The target was PqqD from a Nitrospirota bacterium, a peptide chaperone in the biosynthesis of pyrroloquinoline quinone. The modelled binding site spanned helices, strands and neighbouring loops, with a mixture of charged, polar and hydrophobic side chains.

Target sequence: MDKDRCFIRDSSVSYRIIDDELIIIDPYRHKLLKLNDTGRAIWELLNGRHSVAQIIDILKEEFDTERETIEKDVCKFINSLNKREIIR

The binder was a nanobody (VHH) of 119 residues, numbered here sequentially rather than by an antibody scheme.

Starting sequence: QVQLAETGGGLVQPGGARTLSCAASESLSSIIGMGWYRQAPGKPRELVAEITNSGIKTYGDSLKGRFTISRDNAANTVNLQMNNLAPEDTALYYCNAERRRRGSNGEYWGQGTQVTVSS

In silico complex, binder last:
């Protein structure tokens, strides 16, 4: 994965925050994607102004988790969102 | 449309401190991220600090430690505490918000508040 790339949430994708859970409404698959705390944090940072590497650095300071774990989780999650075409 | 109102700018002596406040016309629960940018004459606009709806804070290079962003959900404001100010911090400071929106991007900017650090 190119960690210097910046991704932005697709403007056509809706999401809601219900009881501190972020839920993405996937119009193409007609299903809801529920995000845990890490997924919500990543989603909120996907504003086109942070590279993948920067997101990893930011989250390392916010979560009590090893850098390698954060790196793996961020890359897997962003790749998943990109394959679903909910970020670009 | 989200309205953003910045307050707290003005003239400050070197080494001084100042708090900027940004009041939003909508509940902060409807905003995915909010923060501050600044622009000095002849320079591009740059990130100062950002706080997401879940509370993740991001700072511009070299500003962490001197600048602190915080959110007050009851007052519907996002605040920037600036310490140990130097002439290099002189700029027009803009509040920015990204609204949670179905089917469109909703980015909003305030008119800006001037911070001037006199020598």
């Amino acid at each position: 994965m190119d960690k210097d790339r910046c991704f932005i949430r697709d403007s056509s994708v809706s999401y809601r925050i219900i009881d501190d859970e972020l839920i993405i409404i996937d119009p193409y698959r007609h299903k809801l994607l529920k995000l845990n705390d890490t997924g919500r944090a990543i989603w909120e940072l996907l504003n086109g102004r942070h590279s993948v590497a920067q997101i990893i650095d930011i989250l390392k300071e916010e979560f009590d988790t090893e850098r390698e774990t954060i790196e793996k989780d961020v890359c897997k999650f962003i790749n998943s969102l990109n394959k679903r075409e909910i970020i670009r | 449309q989200v309205q953003l109102a910045e307050t707290g700018g003005g003239l400050v002596q070197p080494g001084g401190a100042r708090t900027l406040s940004c009041a939003a016309s909508e509940s902060l629960s409807s905003i995915i991220g909010m923060g501050w940018y600044r622009q000095a004459p002849g320079k591009p606009r740059e990130l100062v600090a950002e706080i997401t709806n879940s509370g993740i804070k991001t700072y511009g290079d070299s500003l962490k430690g001197r600048f602190t962003i915080s959110r007050d959900n009851a007052a519907n404001t996002v605040n920037l505490q600036m310490n140990n100010l130097a002439p290099e911090d002189t700029a027009l400071y803009y509040c920015n918000a990204e609204r949670r929106r179905r089917g469109s991007n909703g980015e909003y900017w305030g008119q800006g508040t001037q911070v001037t650090v006199s020598s």

All structures were computed, and each change in binding reflects a prediction model's assessment of the interface, not a measurement. Every variant carried one mutation in the binder and was compared with the current lead, initially the starting design.

## Variant 1: position 104

Proline was introduced in place of Ser104, a CDR3 residue whose backbone hydrogen-bonded to that of target Ser11. Predicted affinity hardly moved, and the mutation was not kept. Proline made no lasting contact with the target, suggesting that the backbone bond was dispensable.

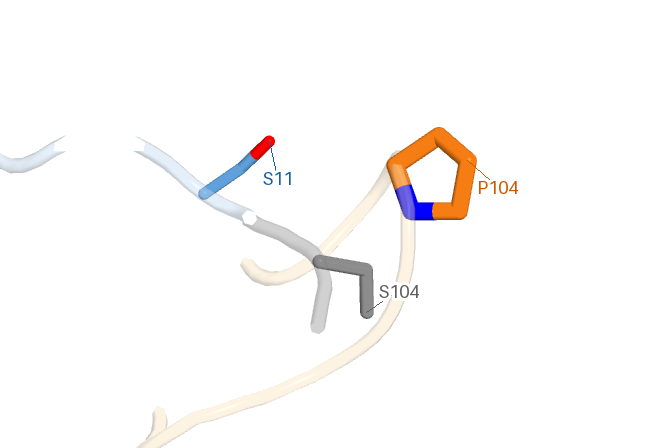
Proline in place of Ser104 near target Ser11, with the old side chain gray, the new one orange and target residues blue. Dashes in these pictures mark polar contacts in a single prediction; the text follows the consensus of the predictions, so the two can differ.

## Variant 2: position 101

This variant had glutamate in place of CDR3 Arg101, which only grazed target Val13. Predicted affinity rose, and it became the current lead. The glutamate merely brushed target Ser11, while binder Ile56 lost contact with target Leu45 and binder Ser104 lost its backbone bond. These contacts did not explain the gain, although reversing a charge in an arginine-rich loop may have eased repulsion from the target's arginines.

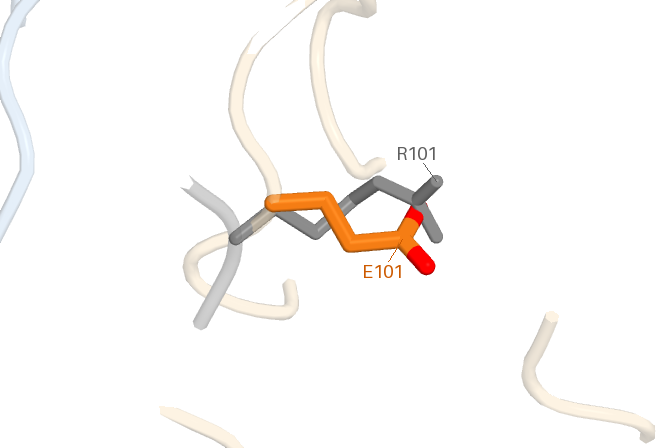
Glutamate in place of Arg101, with no target residue near enough to be drawn.

## Variant 3: position 100

Arg100 of CDR3 lay against target Tyr15 and close to the like charge of target Arg16. With glycine in its place, the design was about as likely to bind, by the model, and the lead was unchanged. Gly100 and binder Arg99 both hydrogen-bonded to Tyr15 through their backbones, while binder Ile32 lost touch with target Arg9. The new bonds and reduced repulsion may have offset the lost packing.

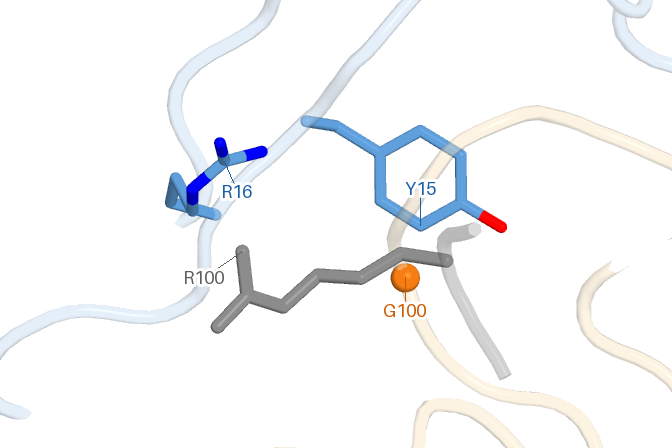
Glycine in place of Arg100, beside target Tyr15 and Arg16.

## Variant 4: position 98

Aspartate was tried in place of Glu98, which formed a salt bridge from CDR3 to target Arg9. The model rated this variant more likely to bind, so it became the current lead, with Glu101 retained. The salt bridge persisted. The shorter acid may have held it with less flexibility, though the contacts themselves showed no difference.

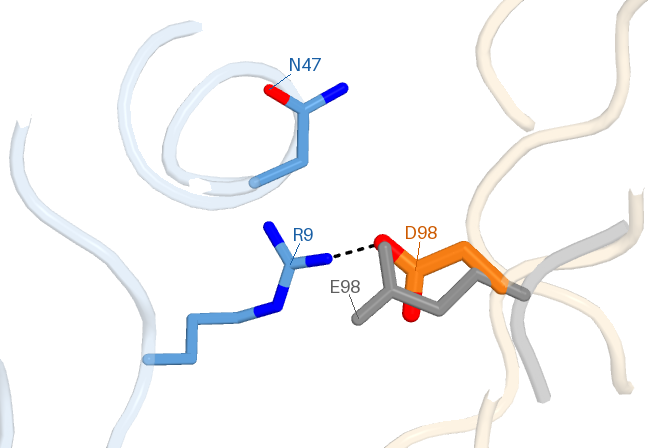
Aspartate in place of Glu98, with target Arg9 and Asn47.

## Variant 5: position 102

Next came tyrosine in place of CDR3 Arg102, which rested on target Ser14 and used its backbone to hydrogen-bond with target Val13 and Ser14. Predicted affinity stayed level, and the lead kept arginine. Tyrosine made backbone bonds to target Ser11 and Val13 and lay against target Ser12 and Ser14. Recognition here probably depended more on the main chain than on the side chain.

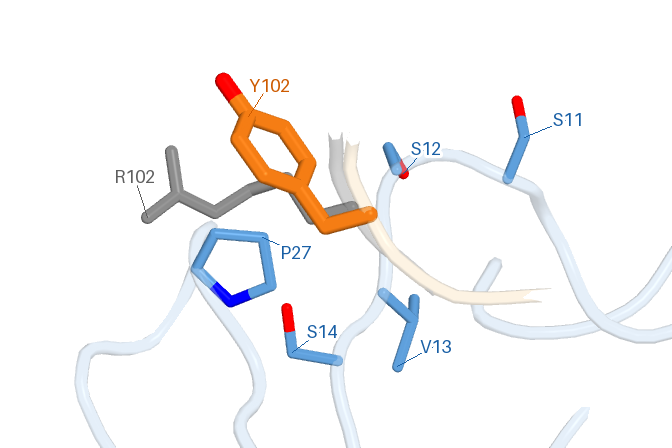
Tyrosine in place of Arg102, among target Ser11, Ser12, Val13, Ser14 and Pro27.

## Variant 6: position 53

In CDR2, Asn53 touched target Ile17 and hydrogen-bonded to target Arg40. Arginine in its place lowered predicted affinity and was discarded. It kept the Ile17 contact and formed a salt bridge with target Asp20, but lost the bond to Arg40, which binder Ser54 now hydrogen-bonded to instead of packing against. The new salt bridge apparently could not replace a small, neutral partner for Arg40.

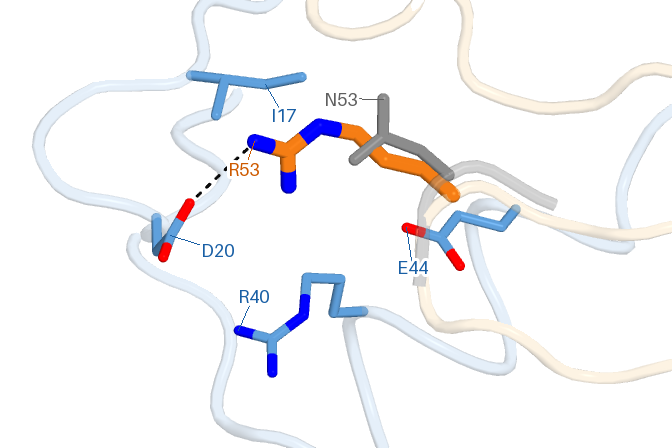
Arginine in place of Asn53, with target Ile17, Asp20, Arg40 and Glu44.

## Variant 7: position 100

Glycine in place of Arg100 was tested again, now in the lead carrying Asp98, where the arginine contacted target Ile8 and its backbone hydrogen-bonded to target Tyr15. Predicted affinity fell, and the mutation was dropped. Glycine barely reached Tyr15, and framework Tyr37 and CDR2 Thr58 of the binder lost their packing against target Arg49 and His50, respectively. Unlike in variant 3, no new backbone bonds appeared, which may explain why the same mutation now carried a cost.

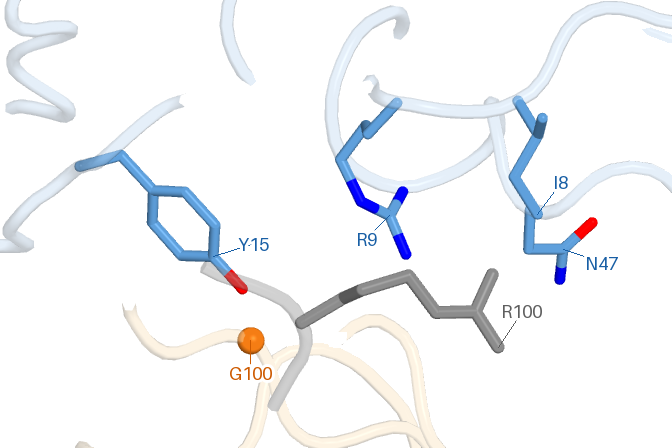
Glycine in place of Arg100, with target Ile8, Arg9, Tyr15 and Asn47.

## Variant 8: position 99

Lysine was put in place of Arg99, a CDR3 residue in only marginal contact with target Tyr15. The model saw little difference, and the lead stood. Lysine was equally peripheral, as might be expected when one long cation replaces another at the edge of an interface.

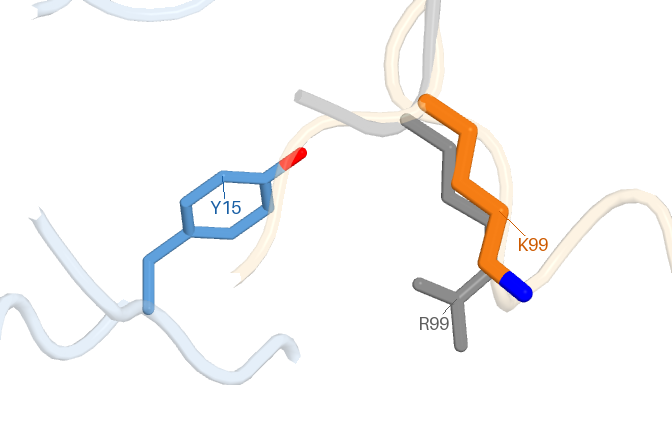
Lysine in place of Arg99, near target Tyr15.

## Variant 9: position 56

Ile56 of CDR2 sat against target Ala41 and Glu62. A variant with methionine in its place was less likely to bind, by the model, and was set aside. Methionine kept these contacts and also reached target Leu45 and Phe63, but binder Tyr37 no longer packed against target Arg49. The longer, more flexible chain may have gained local contact at the expense of the fit elsewhere.

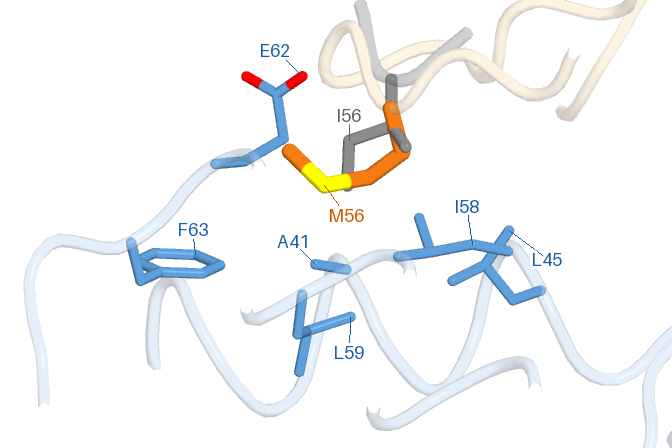
Methionine in place of Ile56, among target Ala41, Leu45, Ile58, Leu59, Glu62 and Phe63.

## Variant 10: position 105

Phenylalanine was introduced in place of CDR3 Asn105, which had no persistent target contact. Predicted affinity declined, so asparagine remained. The ring settled against target Arg9 and Asp10. These charged residues were perhaps poor partners for a hydrophobic group, but the contacts gave no firm explanation.

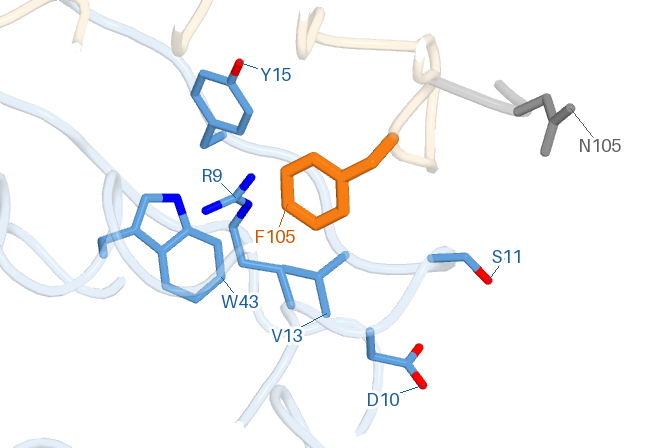
Phenylalanine in place of Asn105, with the old binder laid onto the new pose, near target Arg9, Asp10, Ser11, Val13, Tyr15 and Trp43.

## Variant 11: position 98

This variant carried tyrosine in place of Asp98, the salt-bridge partner of target Arg9. The model judged it less likely to bind, and it was not retained. Tyrosine scarcely touched Arg9, although binder Arg100 gained contact with target Ser14. Loss of the charge pair was the likely cause, since both acids at this position had formed it.

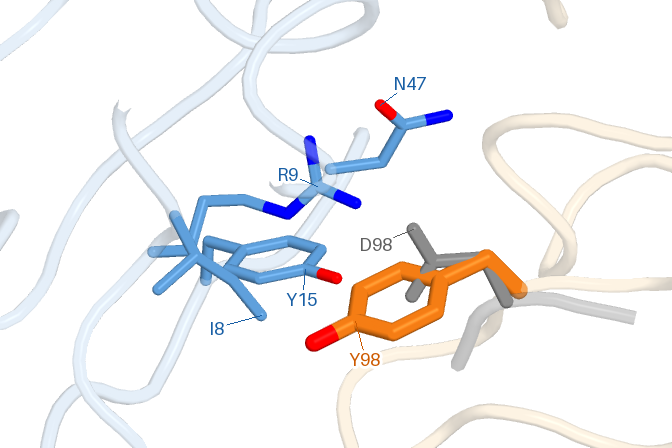
Tyrosine in place of Asp98, with target Ile8, Arg9, Tyr15 and Asn47.

## Variant 12: position 32

Ile32 of CDR1 nestled against target Arg9, Tyr15 and Glu44. With threonine in its place, predicted affinity dropped, and the lead was unaltered. Threonine still touched Glu44 and hydrogen-bonded to Tyr15, but no longer packed against Tyr15 or Arg9. The polar bond seemed a poor exchange for isoleucine's nonpolar fit.

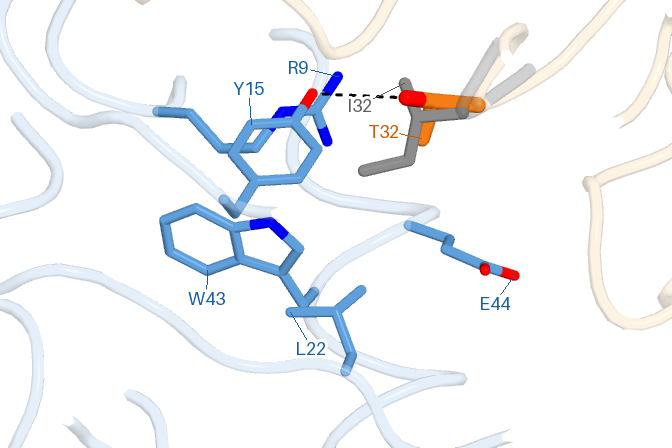
Threonine in place of Ile32, among target Arg9, Tyr15, Leu22, Trp43 and Glu44.

## Variant 13: position 53

Phenylalanine was tried in place of Asn53, the CDR2 residue that touched target Ile17 and hydrogen-bonded to target Arg40. Predicted affinity fell sharply, and the variant was rejected. The ring lay against both residues, and binder Ser54 again switched from packing against Arg40 to hydrogen-bonding with it. Like arginine, phenylalanine added bulk and gave up asparagine's bond; its lack of any compensating salt bridge may account for the larger loss.

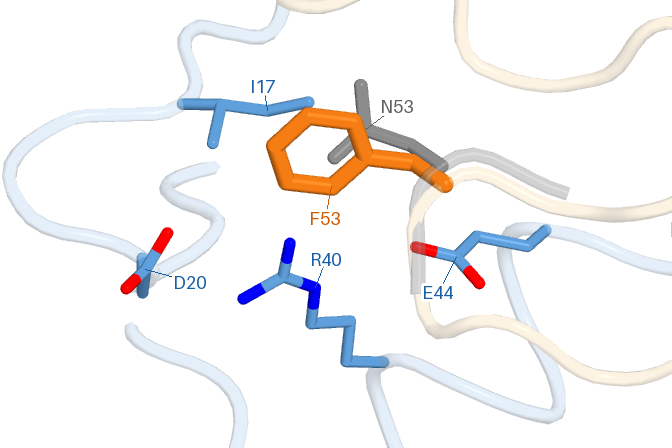
Phenylalanine in place of Asn53, with target Ile17, Asp20, Arg40 and Glu44.

## Variant 14: position 56

Valine was placed in CDR2 in place of Ile56, which contacted target Ala41 and Glu62. The design remained about as likely to bind, by the model, and isoleucine was kept. Valine retained only the Glu62 contact. Together with the methionine result, this suggested that a compact, branched side chain mattered more than the extent of contact.

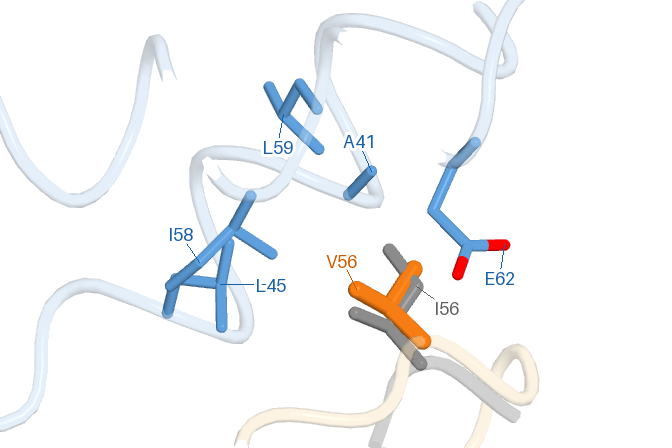
Valine in place of Ile56, near target Ala41, Leu45, Ile58, Leu59 and Glu62.

## Variant 15: position 100

This variant had valine in place of Arg100, which touched target Ile8 and made a backbone hydrogen bond to target Tyr15. Predicted affinity decreased, leaving the lead as it was. Valine leaned on Tyr15 without the bond or the Ile8 contact, while binder Asp98 gained a salt bridge to target Arg49. Both unfavorable variants here lacked the backbone bond to Tyr15, whereas the neutral one had it, so that bond may have mattered more than arginine itself.

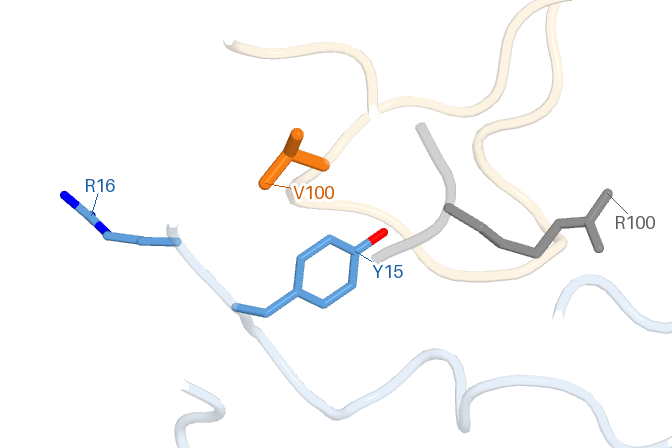
Valine in place of Arg100, with the old binder laid onto the new pose, beside target Tyr15 and Arg16.

## Variant 16: position 54

Ser54 of CDR2 rested against target Arg40 and hydrogen-bonded to target Glu44 through both backbone and side chain. Threonine in its place made binding less likely, by the model, and was not adopted. These contacts all survived, but neighbouring binder Asn53 left target Ile17 and gained a backbone bond to Glu44. The added methyl group may have nudged a closely fitted loop.

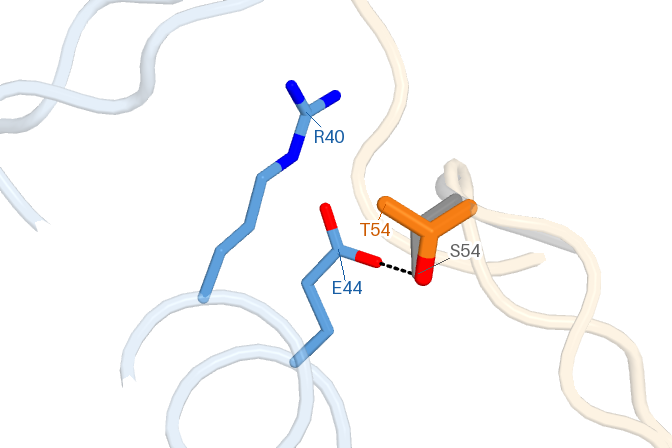
Threonine in place of Ser54, with target Arg40 and Glu44.

## Variant 17: position 32

Tryptophan was introduced in place of Ile32, the CDR1 residue lying against target Arg9, Tyr15 and Glu44. Predicted affinity fell, and isoleucine stayed. Tryptophan kept those contacts and added target Leu22 and Trp43, while binder Asn96 gained a hydrogen bond to target Arg49 and binder Asn105 met target Ile8. However, binder Asn53 and Ser54 lost their packing against target Ile17 and Arg40, respectively, suggesting that the large ring displaced CDR2.

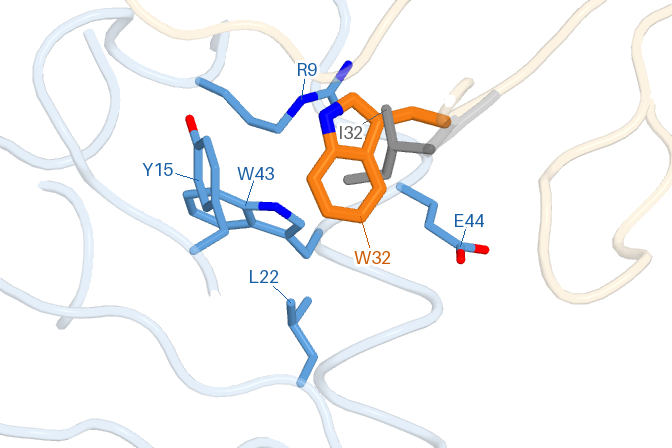
Tryptophan in place of Ile32, among target Arg9, Tyr15, Leu22, Trp43 and Glu44.

## Final design

The best design was variant 4, with glutamate in place of Arg101 and aspartate in place of Glu98. Its predicted affinity was far above that of the starting design, and its interface was modelled with confidence. In this complex, binder Glu101 lay against target Tyr15.

Final sequence: QVQLAETGGGLVQPGGARTLSCAASESLSSIIGMGWYRQAPGKPRELVAEITNSGIKTYGDSLKGRFTISRDNAANTVNLQMNNLAPEDTALYYCNADRRERGSNGEYWGQGTQVTVSS

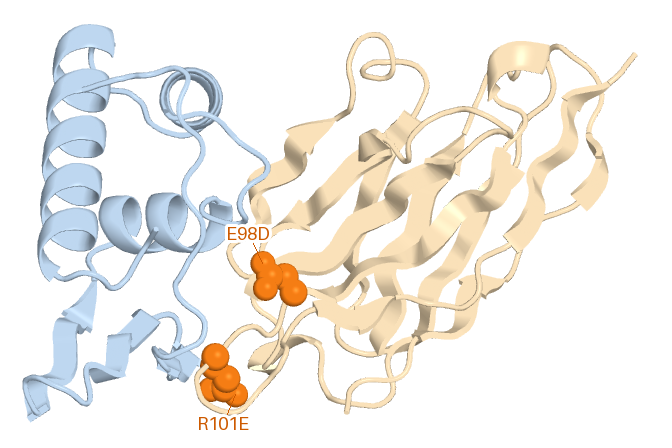
The whole final complex, with the target pale blue, the binder pale orange and side chains that differ from the start as orange spheres.

## What the predictions favored

In CDR3, the predictions favored an acid at position 98 facing target Arg9, preferably aspartate, and glutamate over arginine at 101. Backbone hydrogen bonds from position 100 to target Tyr15 and from 102 to target Val13 also appeared useful. Positions 99, 102 and 104 tolerated the substitutions tried.

In CDR1, position 32 was best served by a medium-sized hydrophobic residue against target Arg9, Tyr15 and Glu44. CDR2 favored compact side chains: asparagine at 53 for target Arg40, serine at 54 for target Glu44, and isoleucine or valine at 56 beside target Glu62.

Other contacts in the final model went untested. Binder Tyr37 and Glu107 engaged target Arg49, binder Glu50 bonded to target Asn47 and His50, and binder Thr58 touched His50. Binder Thr52 bonded to target Glu44, and binder Lys64 paired with target Glu61.

The predictions argued against removing the charge at binder position 98, making 32 small and polar, shortening 100 once Asp98 was present, or adding bulk at 32, 53, 54, 56 or 105. Larger side chains often touched more of this target while lowering predicted affinity.